# Substitutions in a minibinder against a bacterial kinase

The binder covered a patch of a bacterial kinase where a loop and the adjoining helix offered nonpolar side chains and exposed backbone, bordered by lysines and a few acidic groups. Every structure and reported effect came from a computational prediction of the interface, and none was measured.

Target sequence: MQLIIFTGVQASGKSSFYLLNLYHSHLRINLDMLKTRHRENMIFEACLASKTKTVIDNTNPTKTDRARYIQRAKDAGFEVISYYFETDLNSALERNSHREGKANIPEVGIRATYKKLEVPSLDEGFDEIFKVKIVGNGEFQIQSSNIV

Starting binder, 68 residues in three helices: QYNFSDADYSMAHDLFELIMQYTADLSDEEAIRLWMSMYKRISEDKSYSKGVRDIMQLALEEYQRKFN

Predicted complex (target, then binder):
């Protein structure tokens, strides 16, 4: 039983990482696809009850945002893992500028999320924290980062 | 570059996420039109702080240049 919580600004590689590494093993909960917190909560509770491996694929920038999931998952006996998508602001803005349609967001929206970011820490209840970086050629570098 | 408060950035982040969630089922063209309409409405809504209104105006102006 495993819950993964993504943290990162838009265009930091979260959805691409999911598709390449987790799509075959984890159900993706994405609030943009679900439209409402009510639907998200219903599906999240069903994942916990069914012991389904799950990813929370959203920006989740703050400890408050991540706290929505952590305690309930731990109470259900899930291992709770953070994947922190680390990128500099200018790199995220550059990647977003090449995104088309609804995948693109206003530059000030990325700046707002970036300003809000709080680095995940084990005192939130995570069992493990990984940093994820885009390294070119469509690849990711994953590094354990169990910072107290 | 911009000197908005942390509170204004936090509210703007939440508004951008809600707007994108609301439009998830729409085609790209319809979603972008509705996003710009909502940015305009929020930028004119005095129940929001001036900082939040200005952030929404910046988003609207960016998209007017990009998609119009």
């Amino acid at each position: 039983m495993q819950l993964i919580i993504f943290t990162g600004v838009q265009a930091s590689g979260k959805s691409s990482f999911y598709l390449l590494n987790l799509y075959h093993s984890h159900l993706r909960i994405n609030l943009d696809m679900l439209k409402t917190r009510h639907r998200e909560n219903m599906i999240f509770e069903a994942c916990l009850a069914s012991k389904t491996k799950t990813v929370i694929d959203n920006t989740n920038p703050t400890k408050t945002d991540r706290a929505r999931y952590i305690q309930r998952a731990k109470d259900a006996g899930f291992e709770v893992i953070s994947y922190y998508f680390e990128t500099d602001l200018n790199s995220a803005l550059e990647r977003n500028s090449h995104r088309e349609g609804k995948a693109n967001i206003p530059e000030v929206g990325i700046r707002a999320t970036y300003k809000k970011l709080e680095v995940p820490s084990l005192d939130e209840g995570f069992d493990e924290i990984f940093k994820v970086k885009i390294v070119g050629n469509g690849e990711f570098q994953i590094q354990s980062s169990n910072i107290v | 570059q911009y000197n908005f408060s942390d509170a204004d950035y936090s509210m703007a982040h939440d508004l951008f996420e809600l707007i994108m969630q609301y439009t998830a089922d729409l085609s790209d063209e319809e979603a972008i039109r509705l996003w710009m309409s909502m940015y305009k409405r929020i930028s004119e809504d005095k129940s929001y702080s001036k900082g939040v209104r200005d952030i929404m105006q910046l988003a609207l102006e960016e998209y007017q240049r990009k998609f119009n």

The binder's first helix ran from target Lys115 and Lys116, past Ala112 and Thr113, to Leu31, Asp32 and Lys35. Its second helix met the target loop around Gly101 and Lys102, and its third lay along target Asn104 to Val108. Each step modified the working design, meaning the best sequence found up to that point.

## Step 1: A24S + W35R + Y39W

The calculation strongly favored A24S + W35R + Y39W, which became the working design. In the first helix, Ser24 kept alanine's backbone hydrogen bond to target Lys102, packed against target Asp32, and added hydrogen bonds to that residue's backbone and to target Lys35. In the second helix, Arg35 lay against target Lys102 as tryptophan had, but also bonded to its backbone. Trp39 replaced tyrosine against target Pro106.

Elsewhere, binder Gln21, Lys66 and Phe67 gained contacts, while binder Tyr63 lost hydrogen bonds. The new polar contacts and the broader ring on proline may both have helped, but this step could not separate them.

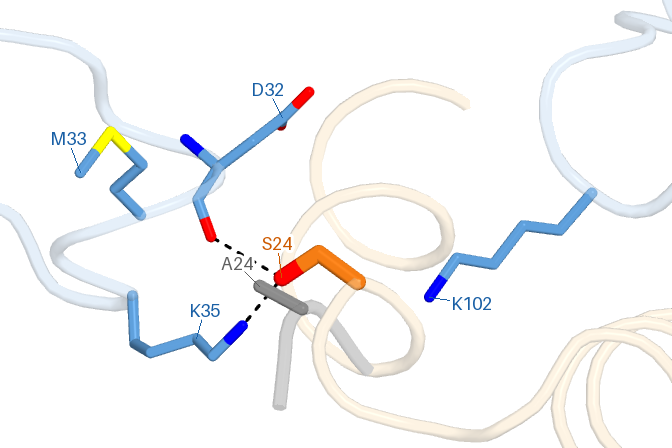
A24S beside target Asp32, Lys35 and Lys102, with the old side chain in gray, the new one in orange and target residues in blue. Dashes in these pictures mark polar contacts in a single prediction; the description keeps to bonds found in a majority of the models.

## Step 2: D25Y

D25Y was disfavored and was not kept. Asp25, in the loop after the binder's first helix, had both packed against target Lys35 and formed a salt bridge with it. Tyrosine preserved only the packing, and binder Gln21 and Ser24 also lost their hydrogen bonds to that lysine. A new contact between binder Tyr2 and target Arg111 evidently did not compensate. The negative charge probably helped hold the flexible lysine in place.

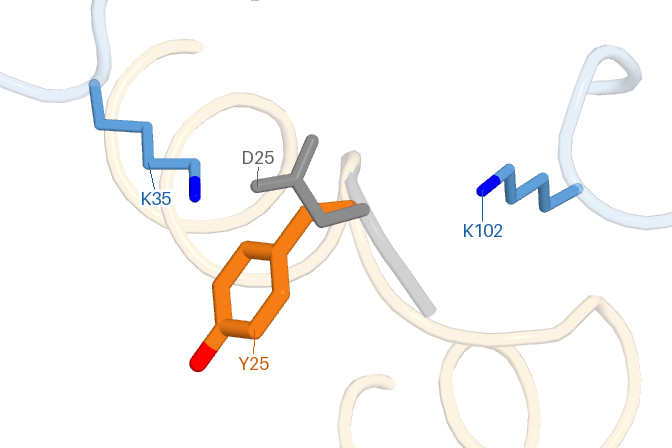
D25Y near target Lys35 and Lys102.

## Step 3: E17S + D25Y + Y63P

E17S + D25Y + Y63P was heavily disfavored and set aside. Binder Glu17 had hydrogen-bonded to target Thr59, Asp25 had paired with target Lys35, and Tyr63 had touched target Pro106 and bonded to the Asn104 backbone. The variant could not be placed reliably, so its contacts were unknown. Beyond the lost charge at position 25, serine may have been too short to reach, and proline may have disrupted the third helix.

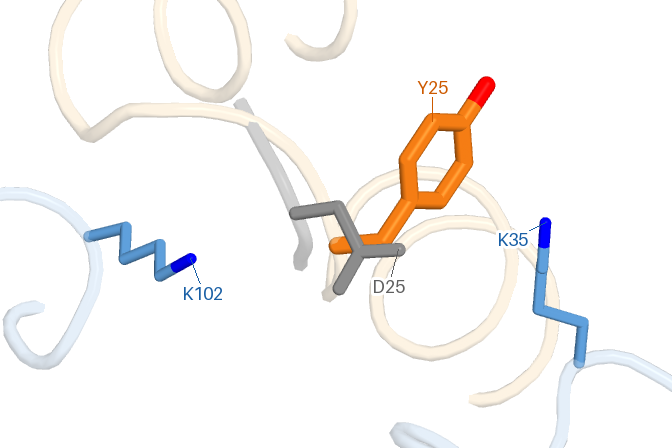
The D25Y substitution with target Lys35 and Lys102.

## Step 4: L58K + A59R + E62D

L58K + A59R + E62D was also strongly disfavored, leaving the working design unchanged. In the binder's third helix, Leu58 had rested on target Val108, Ala59 on target Pro106, and Glu62 on target Pro106 and Glu107, with a hydrogen bond to the latter's backbone. No dependable arrangement emerged for the variant. Long, positively charged side chains plausibly suited this nonpolar ridge poorly, especially in the space an alanine had occupied.

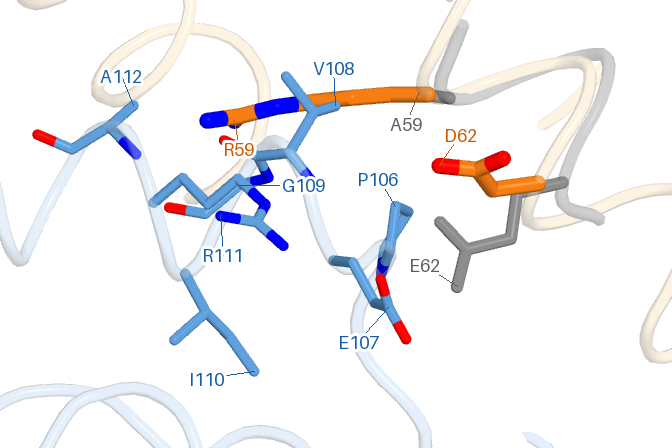
E62D and A59R near target Pro106, Glu107 and Val108, with the variant laid onto the earlier design's pose.

## Step 5: D14L + Q21N + I55L

The calculation disfavored D14L + Q21N + I55L, and it was dropped. Leu14 gave up aspartate's salt bridge to target Lys116 and found no lasting partner. The shorter Asn21 only grazed target Leu31, Asp32 and Lys35, which glutamine had engaged, and Leu55 scarcely reached target Val108, where isoleucine had packed. Contacts elsewhere were both gained and lost. All three substituted sites loosened, so none could be blamed alone.

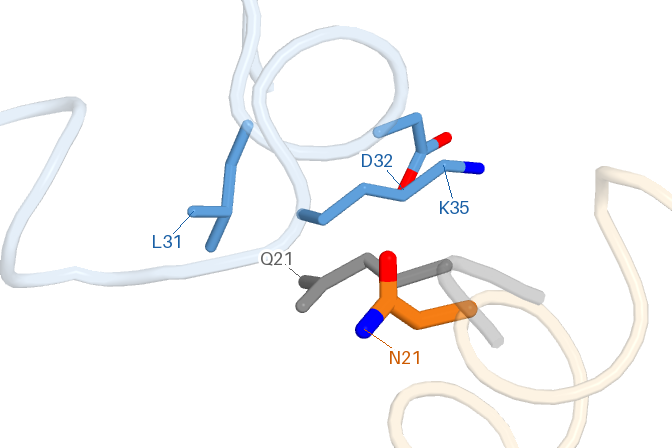
Q21N beside target Leu31, Asp32 and Lys35.

## Step 6: Q1N + M20E + D28M

Q1N + M20E + D28M was disfavored by a wide margin and discarded. The binder's terminal Gln1 had made no stable contact, whereas Met20 had leaned on target Ile105, and Asp28 had fitted against target Gly101 and Lys102, bonding to the lysine's backbone. The variant's placement was uncertain. A charge beside isoleucine or the loss of aspartate's hydrogen bond could have been responsible.

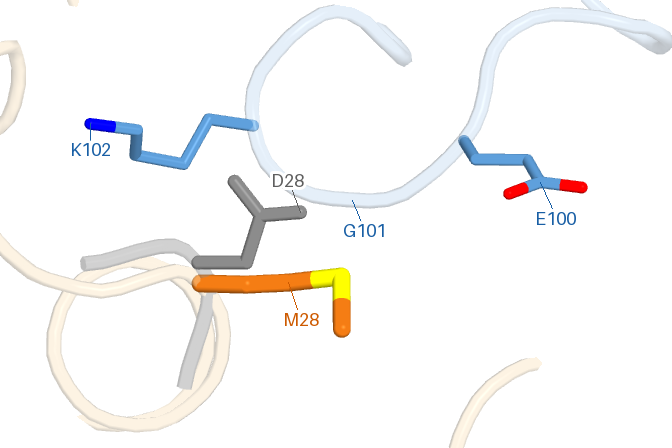
D28M next to target Glu100, Gly101 and Lys102.

## Step 7: L18G

L18G was favored by the calculation and joined the working design. Neither leucine nor glycine at this first-helix position made a persistent contact with the target, so the contacts did not explain the gain. Glycine usually destabilizes a helix, which makes this result a poor basis for a general rule.

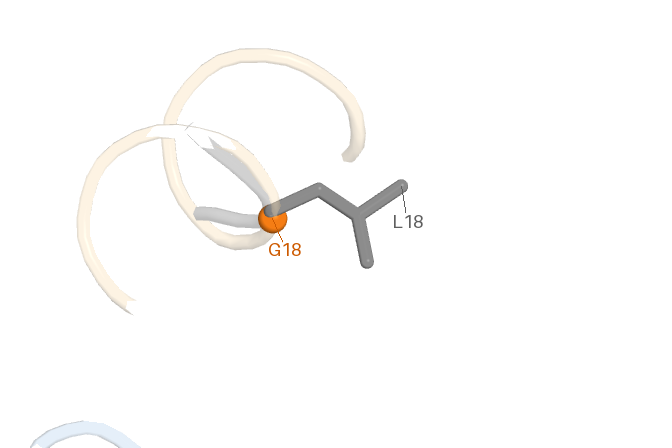
L18G, with no target residue close enough to be drawn.

## Step 8: Y9D + E17H + R35V

The calculation sharply disfavored Y9D + E17H + R35V, and the working design stood. Binder Tyr9 had covered target Ala112 and Lys115, Glu17 had bonded to target Thr59, and Arg35 had held the backbone of target Lys102. No trustworthy complex was predicted for the variant. Aspartate lacks tyrosine's broad packing surface and valine's side chain cannot donate a hydrogen bond, so several separate attachments may have weakened together.

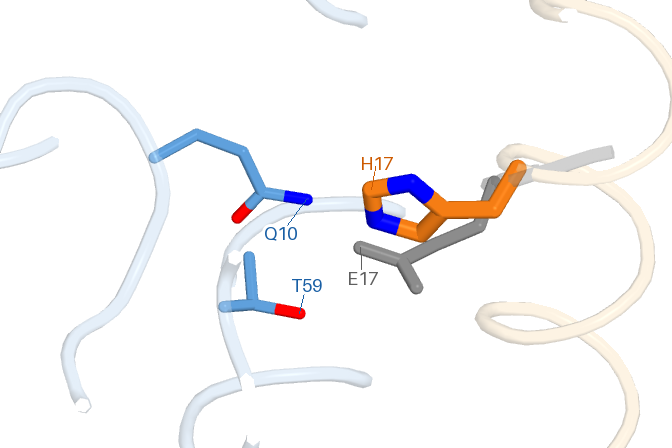
E17H near target Gln10 and Thr59, with the variant superimposed on the earlier design's pose.

## Step 9: S24A

The reversion S24A was essentially neutral, and the working design retained Ser24. Alanine lost the hydrogen bond to the backbone of target Asp32, but still packed on that residue and kept its own backbone bond to target Lys102. The hydroxyl therefore seemed dispensable here. By inference, the gain in step 1 owed more to W35R, Y39W or both.

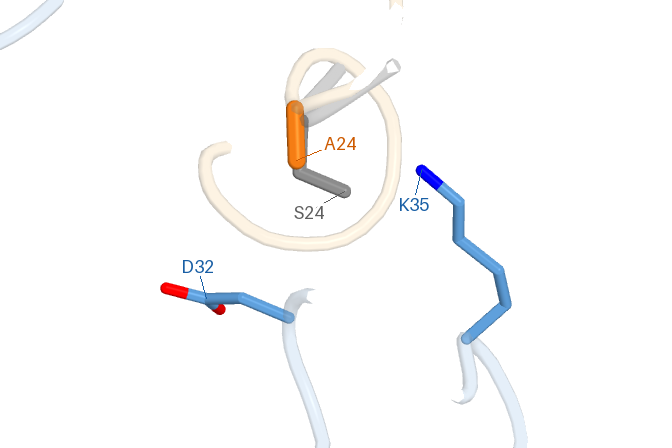
S24A beside target Asp32 and Lys35.

## Step 10: Y9E + M20Y + E62Y

Y9E + M20Y + E62Y proved strongly disfavored and went no further. It replaced the binder's ring against target Ala112 and Lys115, its methionine against target Ile105, and its glutamate bonded to the backbone of target Glu107. The predicted arrangement was too uncertain to assign new contacts. Lost packing at position 9 and crowding by the added tyrosines were both possible causes.

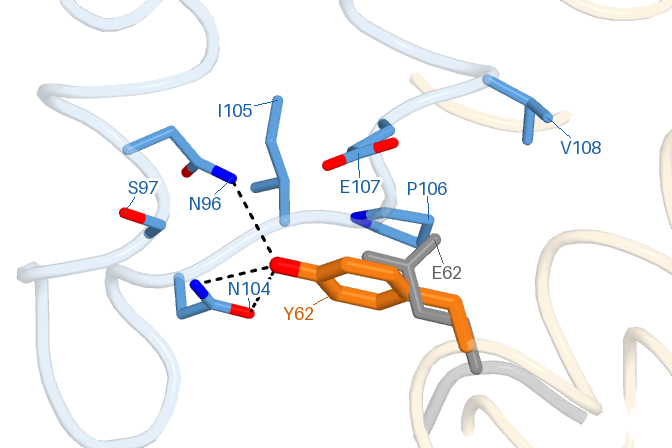
E62Y with nearby target residues, including Asn104, Pro106 and Glu107.

## Step 11: M20G + E29K + D54E

M20G + E29K + D54E was favored, and all three substitutions were carried forward. Gly20 gave up methionine's packing on target Ile105 and only brushed target Asp32. Binder positions 29 and 54, in the second and third helices, had no stable target contact before or after. Binder Asp28 gained a hydrogen bond to the backbone of target Lys102, a contact also seen in an earlier working design. Removing bulk may have let the target loop settle, but the contacts gave no firm explanation.

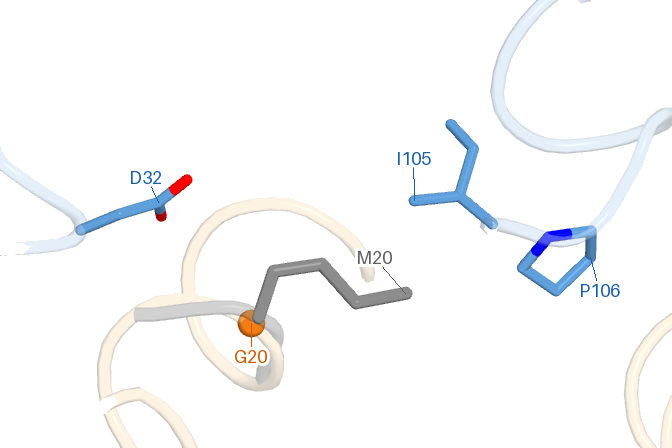
M20G near target Asp32, Ile105 and Pro106.

## Step 12: H13Q + D25Y + R35Q

The calculation heavily disfavored H13Q + D25Y + R35Q, so it was not adopted. His13, in the binder's first helix, had nestled among target Pro61, Ala112, Thr113 and Lys116 and hydrogen-bonded to Thr113. Binder Asp25 and Arg35 had held target Lys35 and Lys102, respectively. The variant had no reliable position on the target. D25Y had already been disfavored alone, and the two glutamines may have added to that cost.

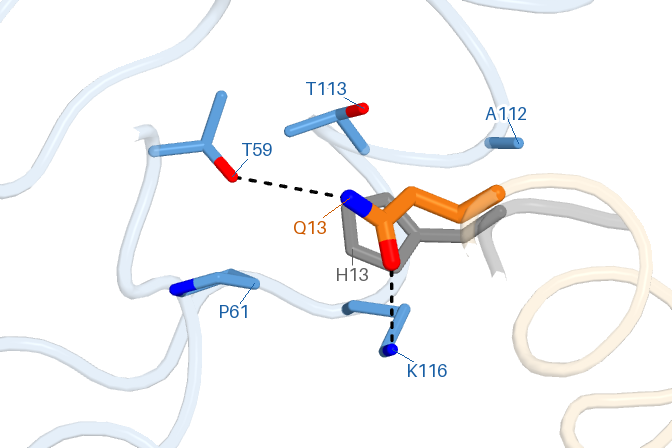
H13Q among target Pro61, Ala112, Thr113 and Lys116.

## Step 13: Q21D + Y22F + F67L

Q21D + Y22F + F67L was strongly disfavored and left behind. Binder Gln21 had packed on target Leu31 and Lys35; aspartate kept the leucine contact but put a negative charge near target Asp32. Phe22 lost tyrosine's faint touch on target Lys35, and Leu67 lost phenylalanine's packing on target Gly101 and Asn104. Binder Tyr63 gained contacts with that loop, while binder Lys66 lost its packing there. Charge repulsion and poorer coverage of the loop were both plausible contributors.

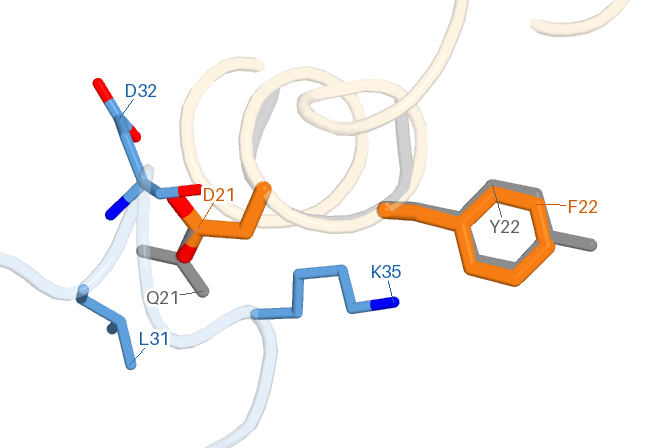
Q21D and Y22F beside target Leu31, Asp32 and Lys35.

## Step 14: H13N

On its own, H13N was strongly disfavored, and histidine stayed. Asn13 still hydrogen-bonded to target Thr113, and it both bonded to and packed on target Lys116. However, the ring's packing against target Pro61, Ala112 and Thr113 disappeared, as did that of binder Ser10 on target Lys116. This suggested that the site needed to be filled, and that hydrogen bonds could not replace the fit of the ring.

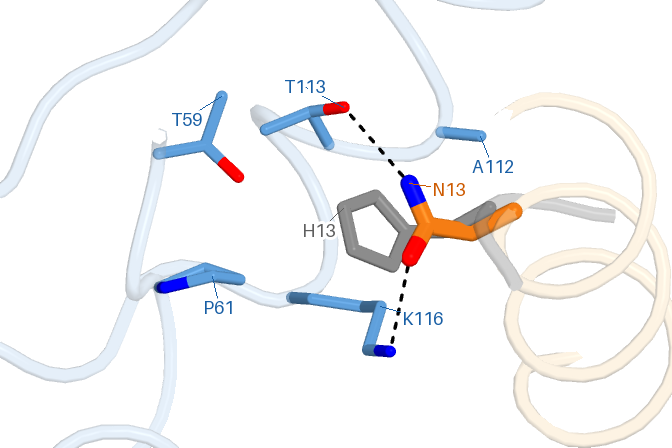
H13N with target Thr59, Pro61, Ala112, Thr113 and Lys116.

## Step 15: E17Q + Q21E + M36K

E17Q + Q21E + M36K was disfavored by a large margin and was not retained. Gln17 lost glutamate's hydrogen bond to target Thr59 and merely skimmed target Leu31, Arg37 and Thr59. Glu21 kept its packing on target Leu31 but not Lys35, and brought a like charge close to target Asp32. Binder position 36 had no steady contact in either form. As in step 13, an acid at position 21 accompanied a large setback, consistent with repulsion although never tested alone.

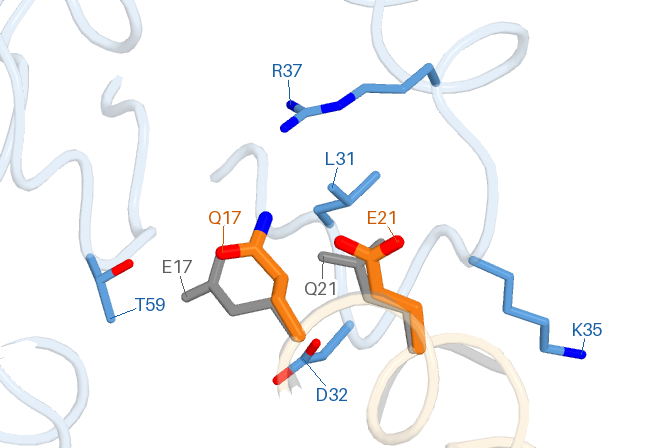
Q21E and E17Q near target Leu31, Asp32, Lys35, Arg37 and Thr59.

## Step 16: H13W + F16Q + E62F

The calculation strongly disfavored H13W + F16Q + E62F, and the working design was unchanged. Binder His13 had filled the site beside target Thr113, Phe16 had covered target Val108 and Gly109, and Glu62 had bonded to the backbone of target Glu107. New contacts could not be read with confidence. Tryptophan may have been too large and glutamine too polar, while phenylalanine's side chain could not replace a hydrogen-bonding carboxylate.

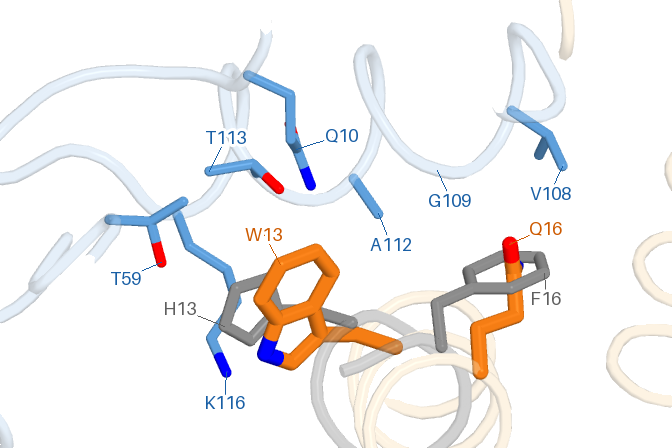
H13W and F16Q with target Val108, Gly109, Ala112, Thr113 and Lys116.

## Step 17: D28Q + I55Y + Y63R

D28Q + I55Y + Y63R was heavily disfavored and dropped. Binder Asp28 had engaged target Gly101 and Lys102, Ile55 had touched target Val108, and Tyr63 had lain over target Ile105 and Pro106 while bonding to the Asn104 backbone. The prediction gave no dependable placement for the variant. Extra bulk and charge along the nonpolar ridge could have spoiled the third helix's fit.

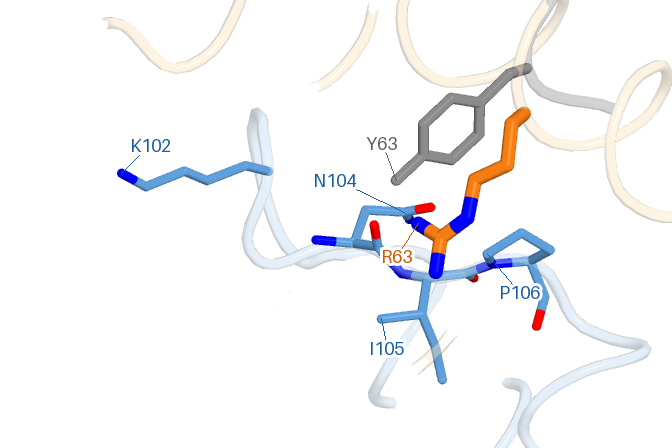
Y63R near target Lys102, Asn104, Ile105 and Pro106, with the variant overlaid on the earlier design's pose.

## The resulting design

The best design was the one reached in step 11, carrying L18G + M20G + A24S + E29K + W35R + Y39W + D54E. The calculation strongly favored it over the start, and its interface was predicted with confidence.

Final sequence: QYNFSDADYSMAHDLFEGIGQYTSDLSDKEAIRLRMSMWKRISEDKSYSKGVREIMQLALEEYQRKFN

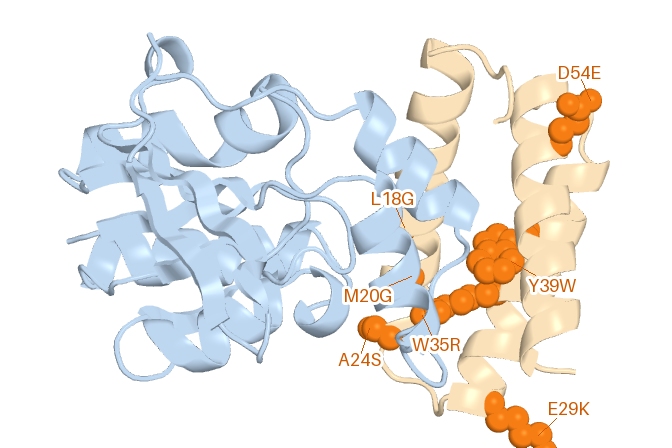
The whole final complex, with the target in pale blue, the binder in pale orange and side chains that differ from the start as orange spheres.

## What this target wants from a binder

The clearest evidence at the interface came from single substitutions. The predictions favored histidine over asparagine at binder position 13, where a ring could both pack and hydrogen-bond beside target Thr113. They favored aspartate over tyrosine at 25, opposite target Lys35. Either serine or alanine served at 24.

Combined substitutions gave less certain guidance. Favored designs covered target Ile105, Pro106 and Val108 with aromatic or nonpolar binder residues: Phe16, Trp39, Ile55, a small Ala59 and Tyr63. Binder Tyr9 and Phe67 added rings at the edges. Binder Asp28, Arg35 and Glu62 supplied hydrogen bonds to exposed target backbone, while acidic Asp14 and Glu17 met target Lys116 and Thr59. Position 21 fared best as a neutral glutamine. Large side chains were unnecessary at 18 and 20, though why glycine suited them remained unclear.

The predictions argued against shrinking binder His13 or removing the salt bridge to target Lys35. More tentatively, they disfavored an acid facing target Asp32, new charges along the nonpolar ridge, and proline in the binder's third helix.